Nanobody substitutions against a clostridial acyl carrier protein

A methionine lay exposed on a helix of the target, the acyl carrier protein of Clostridium perfringens, among leucine, isoleucine and valine side chains bordered by glutamates. The binder facing this site was a nanobody. All structures and binding effects here came from computation, and none was measured.

Target sequence: MNKKEILVEVQNIFKKLGVDYEEFSVLTNNPELDSLMLMSIIVELEVTFDIEIPEEYLNEDFFLSLDNIVDNIFNIMNCQNNED

Starting nanobody: QVQLVESGGGLVQAGDSLTLSCAASGRTDSIRVVGWFRQHPGKEREFVASIDLRRGIKYYADSVKGRFTISRDDVKNMVYLQMNSLKPEDTAVYYCAAVAVEESGGVYHVTSYWGQGTQVTVSS

Here is the predicted structure of the unmutated complex.
């Protein structure tokens, strides 16, 4: 799966959850972050890409930009050799 | 489907400790994350704490860090919120929530579930 395809799926997840990414990325840099929404996005990413996101990726930088999300997913998928 | 039931709420004095329990039943193997939220009178629900059941990672709101601890018992399908050094501002209805992955017709769905809530009242 290439980064362009990953980007489309990430945008679909945000649309499915009713989340405007621009507003979301501002919120993830704010201590008032809605952690249920964050938990749901993480679970959606893992299910969609059939991956297990390592703990070291679950930080503020992961959600810094759409490019960061896509790059991190791409790297995780290549490391885990997505069998399913 | 998943059902969540909170228990352990009550009336306590400032400085006291209290443990809330969240009992999960049904398709509990589908649960990936459990969280605690609270709702102060006349306000919206706010995040308190959560635990990622696959990784064991725990998250806390700044207002409760160092005072509250989330934990789990996988055998009993229970998640606990240990609340220490309680303050009057901790007074709220506390809700358990879960994020689950469920299969239907070969398709996976991410679904959220909520408990009914348990009242915690902290008097000065």
């Amino acid at each position: 799966m290439n980064k362009k395809e990953i980007l489309v799926e990430v945008q679909n997840i945000f649309k499915k959850l009713g989340v405007d990414y621009e507003e979301f990325s501002v919120l993830t840099n704010n201590p008032e972050l809605d952690s249920l929404m964050l938990m749901s996005i993480i679970v959606e990413l893992e299910v969609t890409f059939d991956i297990e996101i390592p703990e070291e990726y679950l930080n503020e930088d992961f959600f810094l930009s759409l490019d960061n999300i896509v790059d991190n997913i791409f790297n995780i998928m290549n490391c885990q050799n997505n069998e399913d | 489907q998943v059902q969540l039931v909170e228990s352990g709420g009550g009336l306590v004095q400032a400085g006291d400790s209290l443990t809330l329990s969240c009992a999960a039943s049904g398709r509990t193997d589908s649960i990936r994350v459990v969280g605690w939220f609270r709702q102060h009178p006349g306000k919206e629900r706010e995040f308190v704490a959560s635990i990622d059941l696959r990784r064991g990672i725990k998250y806390y709101a700044d207002s409760v860090k160092g005072r509250f601890t989330i934990s789990r018992d996988d055998v009993k399908n229970m998640v606990y919120l240990q609340m220490n050094s309680l303050k009057p501002e901790d007074t709220a209805v506390y809700y358990c929530a879960a994020v689950a992955v469920e299969e239907s017709g070969g398709v996976y769905h991410v679904t959220s579930y909520w408990g009914q809530g348990t009242q915690v009242t902290v008097s000065s």

Residues were numbered sequentially along each chain, without an antibody numbering scheme. At the start, the binder's V33 and S50 met that methionine, target M39, and its framework residues F37 and W114 covered target L36. CDR3 lay across target V43 and V47, while binder R55 formed a salt bridge with target E46 and a hydrogen bond to the backbone of target I53. Each variant was built on and compared with the best design so far, called the working design.

The first variant combined D52→F in CDR2 with V99→I in CDR3 and was expected to be a stronger binder. D52 had made no lasting contact, whereas F52 rested against target M39 and I42. The extra carbon of I99 extended its reach from target V43 to L36, M39 and S40, and binder R54 gained a salt bridge with target E52. Both substitutions put hydrocarbon against a largely nonpolar surface, a plausible source of the gain, though their shares could not be separated. This became the working design.

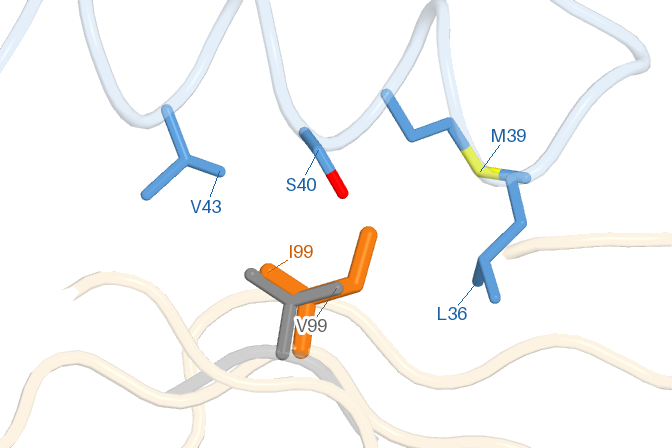
V99→I beside target L36, M39, S40 and V43, with the old side chain gray, the new one orange and target residues blue. In every panel, a dashed line is a polar contact in that particular model; only those that persist from model to model count as bonds in the text.

A97→P and Y108→G, both in CDR3, were together predicted to weaken binding. P97 sat more closely against target L36 than alanine had, but G108 gave up the tyrosine's contact with target V47. Either the lost ring or altered backbone flexibility could have been responsible. Neither substitution was kept.

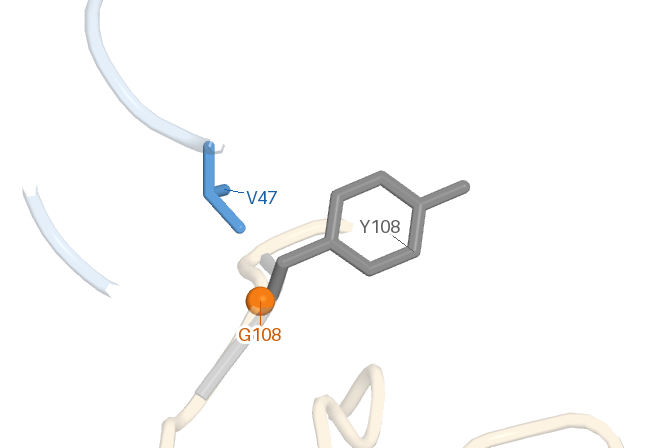
Y108→G beside target V47.

With R32→G in CDR1, I57→V in CDR2 and I99→L in CDR3, the nanobody was expected to be a far weaker binder. R32 had touched target V43, I57 had lain against target E55, and I99 had spanned the central helix. The variant could not be placed reliably on the target, so there were no new contacts to explain the loss, and it was dropped.

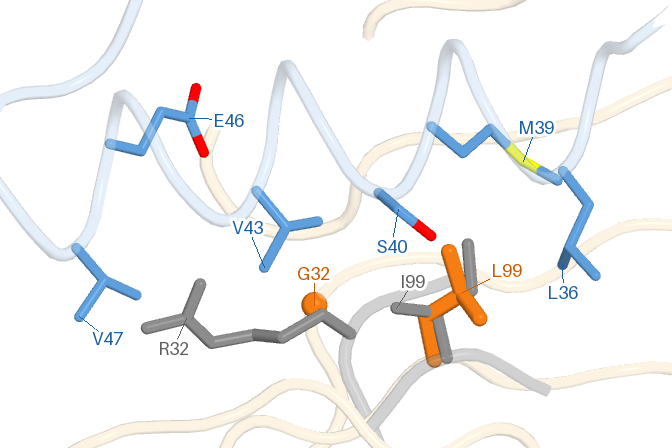
I99→L and R32→G with target L36, M39, S40, V43, E46 and V47.

Pairing R55→Y in CDR2 with I99→L was predicted to weaken binding greatly, again leaving no dependable model of the complex. Tyrosine lacked the charge for the salt bridge with target E46. Leucine, which branches farther from the backbone than isoleucine, was common to this variant and the previous one, making it a suspect, but it was never tried alone. The working design stood.

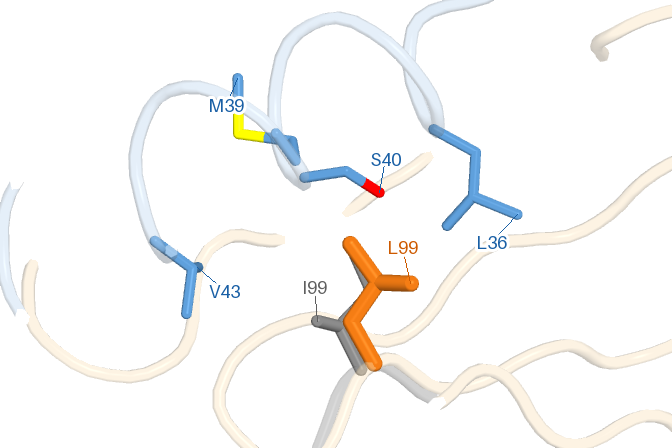
I99→L with target L36, M39, S40 and V43.

Y108→R in CDR3 left predicted binding about the same. Arginine lay against target V47 as tyrosine had, presumably through the nonpolar part of its side chain, so an aromatic ring did not appear essential there. Tyrosine was retained.

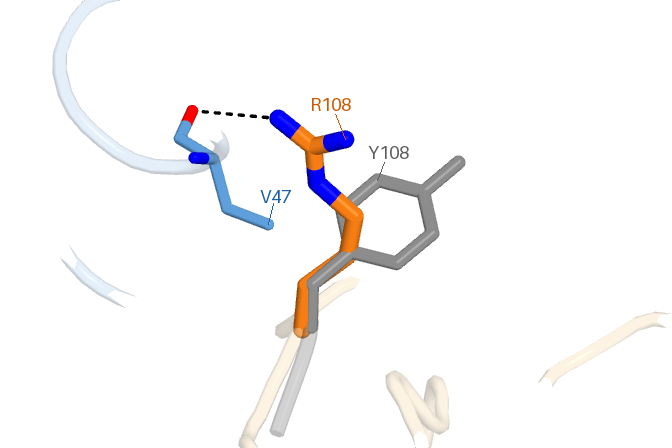
Y108→R next to target V47.

The variant carrying I57→G in CDR2 and I99→V in CDR3 was expected to bind about as well as the working design. G57 only grazed target E55, and V99 held target M39 and V43 while losing L36 and S40. Binder F52 also lost M39. New contacts may have compensated, with binder F37, Y59 and V110 reaching target S35, E55 and S40 respectively. Both isoleucines stayed.

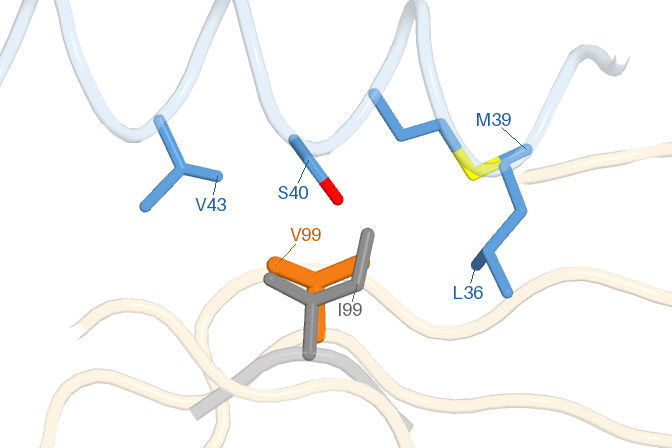
I99→V facing target L36, M39, S40 and V43.

F52→L in CDR2 was predicted to weaken binding. Leucine lost the ring's contacts with target M39 and I42 and merely brushed L58, while binder F47 also came away from M39. Being hydrophobic was apparently not enough here without the reach and flat face of phenylalanine, which was kept.

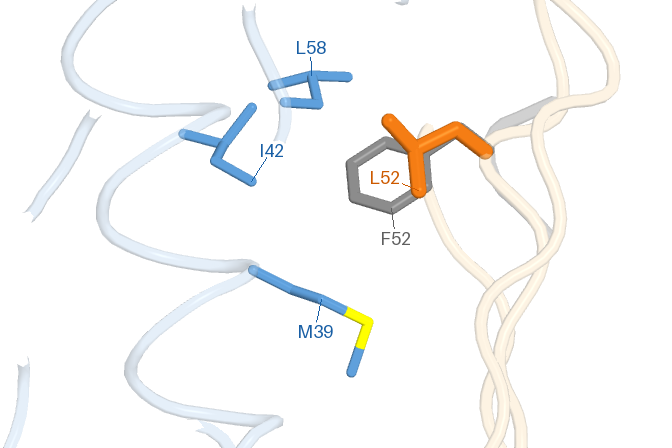
F52→L with target M39, I42 and L58.

Y59→M, also in CDR2, gave what was expected to be a stronger binder. Tyrosine had rested on target L33, and methionine made only a glancing contact with target L58. Binder F47 shifted from target D34 to S35, and binder V33 lost target M39. These contacts did not explain the improvement. M59 joined the working design.

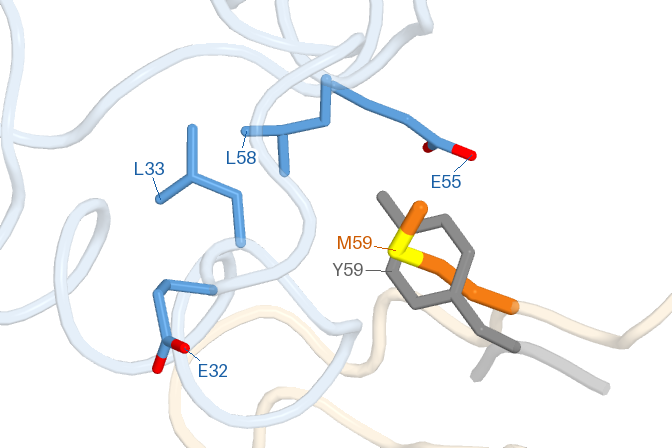
Y59→M among target E32, L33, E55 and L58.

Predicted binding was essentially unchanged by T111→V in CDR3. Neither side chain made sustained contact with the target, so exchanging a hydroxyl for a methyl probably had little to act on. Threonine remained.

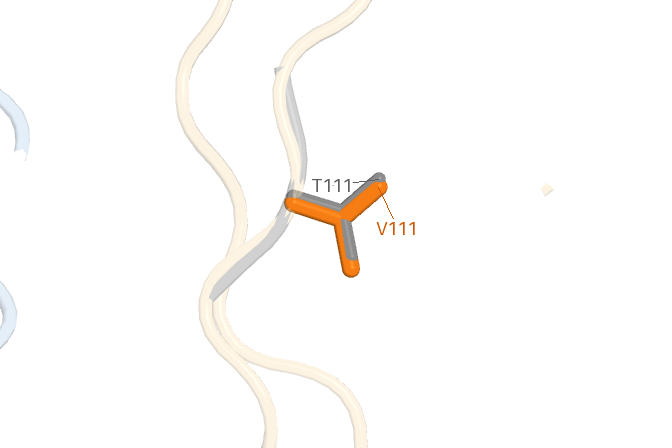
T111→V, with no target residue near enough to be drawn.

F52→L, now alongside M59, was expected to make a weaker binder. As before, the contacts with target M39 and I42 gave way to a faint touch on L58. The repeat supported a preference for the ring, and leucine was set aside.

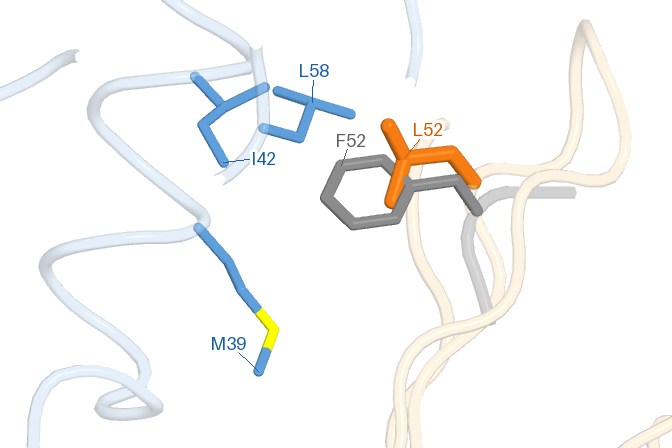
F52→L in the M59 background, with target M39, I42 and L58.

F52→G was predicted to weaken binding severely. Glycine left no side chain to cover target M39 and I42, and no reliable binding arrangement emerged. The order of phenylalanine, then leucine, then glycine suggested that filling this space mattered, so F52 stayed.

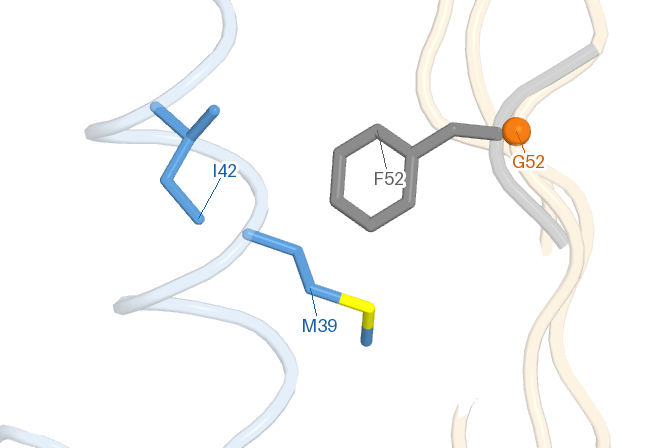
F52→G laid onto the earlier design's pose, beside target M39 and I42.

The CDR3 substitutions E103→Y, Y108→H and S112→N were jointly predicted to strengthen binding. H108 kept the contact with target V47 and added a hydrogen bond to target E44. N112 settled against target L36, which serine had only skimmed, and hydrogen-bonded to target S40, which binder V110 now also touched. E103 had made no stable contact and Y103 just reached target V47, though removing a negative charge near an acidic target may have helped. No single substitution could be credited, and all three entered the working design.

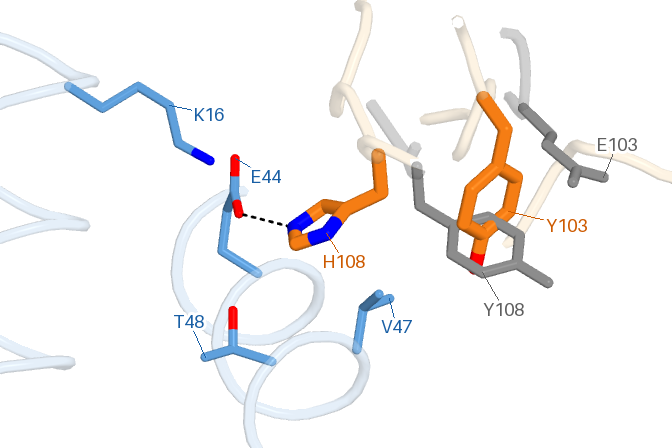
Y108→H and E103→Y near target K16, E44, V47 and T48.

A variant with S50→E in CDR2 and V110→P in CDR3 was expected to be a weaker binder. E50 still met target M39 but placed a charge against a nonpolar side chain. P110 kept target S40 and E44 and traded V43 for L17. Binder H108 gained target T48 and a backbone hydrogen bond with K16, and binder V33 regained M39, but F52 lost M39 and I99 lost V43. Gains at the rim seemed not to repay losses at the centre, and the pair was discarded.

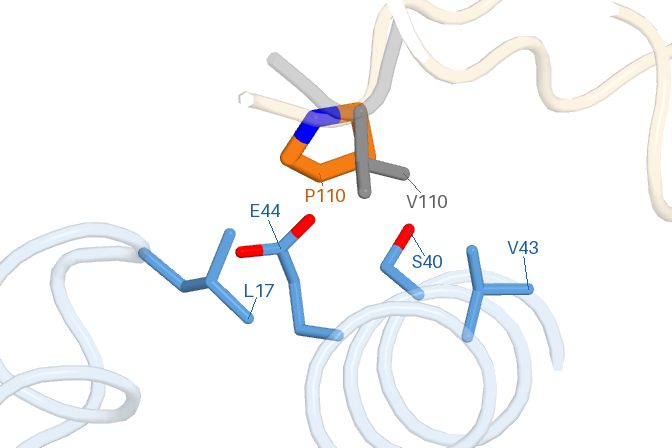
V110→P with target L17, S40, V43 and E44.

Weaker binding was predicted for S50→L with I57→F, both in CDR2. The larger side chains kept the same target partners, M39 for L50 and E55 and L58 for F57. Binder F37, F52 and A97 gained contacts, while F47 lost target M39. Crowding around the methionine was possible, but the contacts gave no clear cause. Neither was adopted.

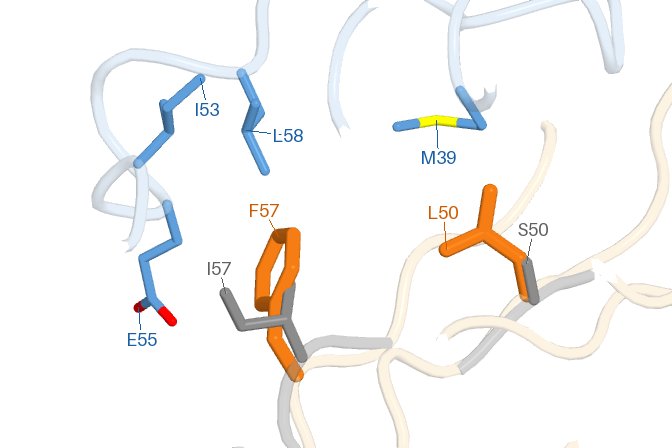
I57→F and S50→L with target M39, I53, E55 and L58.

Combining R54→V in CDR2 with Y103→F and H108→R in CDR3 was predicted to weaken binding. V54 could not form the salt bridge with target E52, and F103 drifted off target V47. R108 kept V47 but lost the hydrogen bond to target E44, and binder V110 left target S40. The missing polar interactions were a likely cause, although none was tested separately. The working design was unchanged.

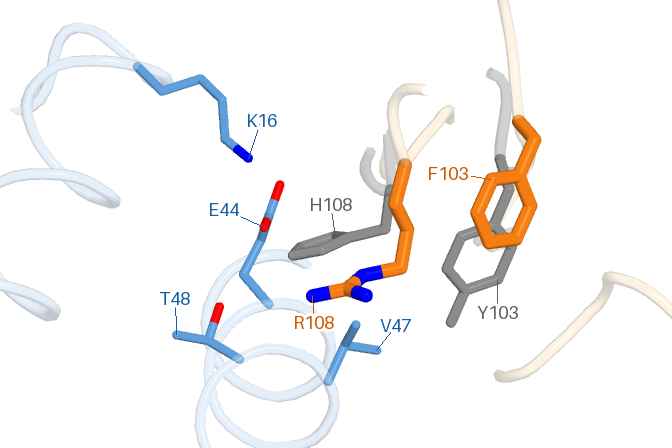
H108→R and Y103→F near target K16, E44, V47 and T48.

R55→Q in CDR2, with V101→F and V110→I in CDR3, was expected to yield a much weaker binder. Q55 still touched target E52, but offered E46 a neutral hydrogen bond in place of the salt bridge and lost the bond to the I53 backbone. F101 stayed on target V47, and I110 kept V43 and E44 but lost S40. Both variants lacking R55 had fared very poorly, which pointed to the arginine, though each carried other substitutions. This one was not kept.

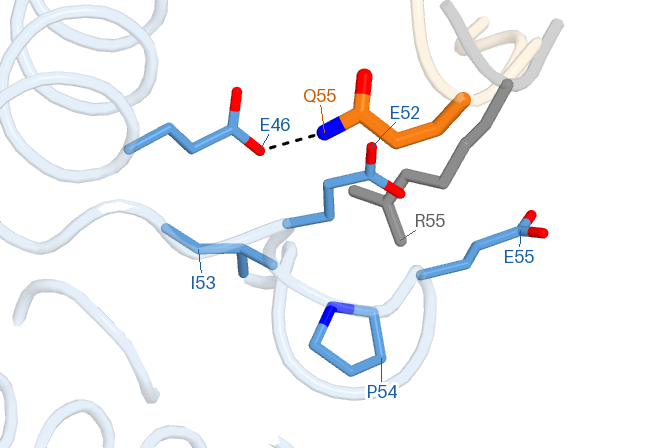
R55→Q with target E46, E52, I53, P54 and E55.

The best design overall carried D52→F, Y59→M, V99→I, E103→Y, Y108→H and S112→N. It was expected to be a far stronger binder than the starting nanobody, with moderate confidence in its modelled interface.

Final nanobody: QVQLVESGGGLVQAGDSLTLSCAASGRTDSIRVVGWFRQHPGKEREFVASIFLRRGIKMYADSVKGRFTISRDDVKNMVYLQMNSLKPEDTAVYYCAAIAVEYSGGVHHVTNYWGQGTQVTVSS

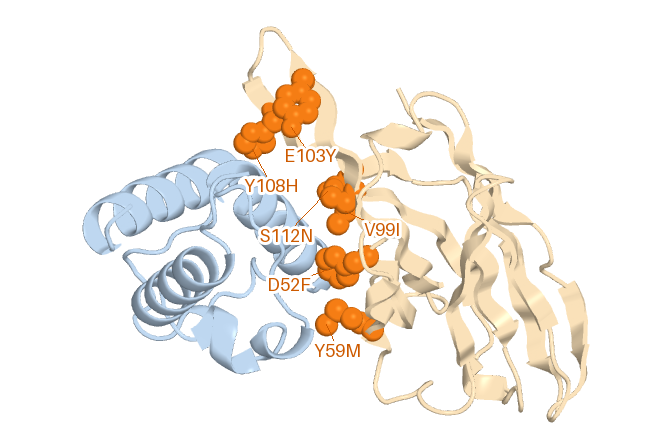
The final complex, with the target pale blue, the binder pale orange and side chains differing from the start as orange spheres.

The predictions favored close nonpolar cover of target L36, M39, I42, V43 and V47. On the binder, the clearest preference was for F52 over M39 and I42. Isoleucine or valine at 99 sat over the helix, supported by V101, V110 and framework F37, F47 and W114. Around this core, the favored designs met target E46 and E52 with R55 and R54, and offered hydrogen bonds to target E44 and S40 from H108 and N112. Methionine was preferred to tyrosine at 59, for unclear reasons. The main thing to avoid was a smaller side chain at 52. On the weaker evidence of combined substitutions, the predictions also disfavored replacing R54 or R55, leucine at 99, bulk or charge at 50, and proline at 97 or 110.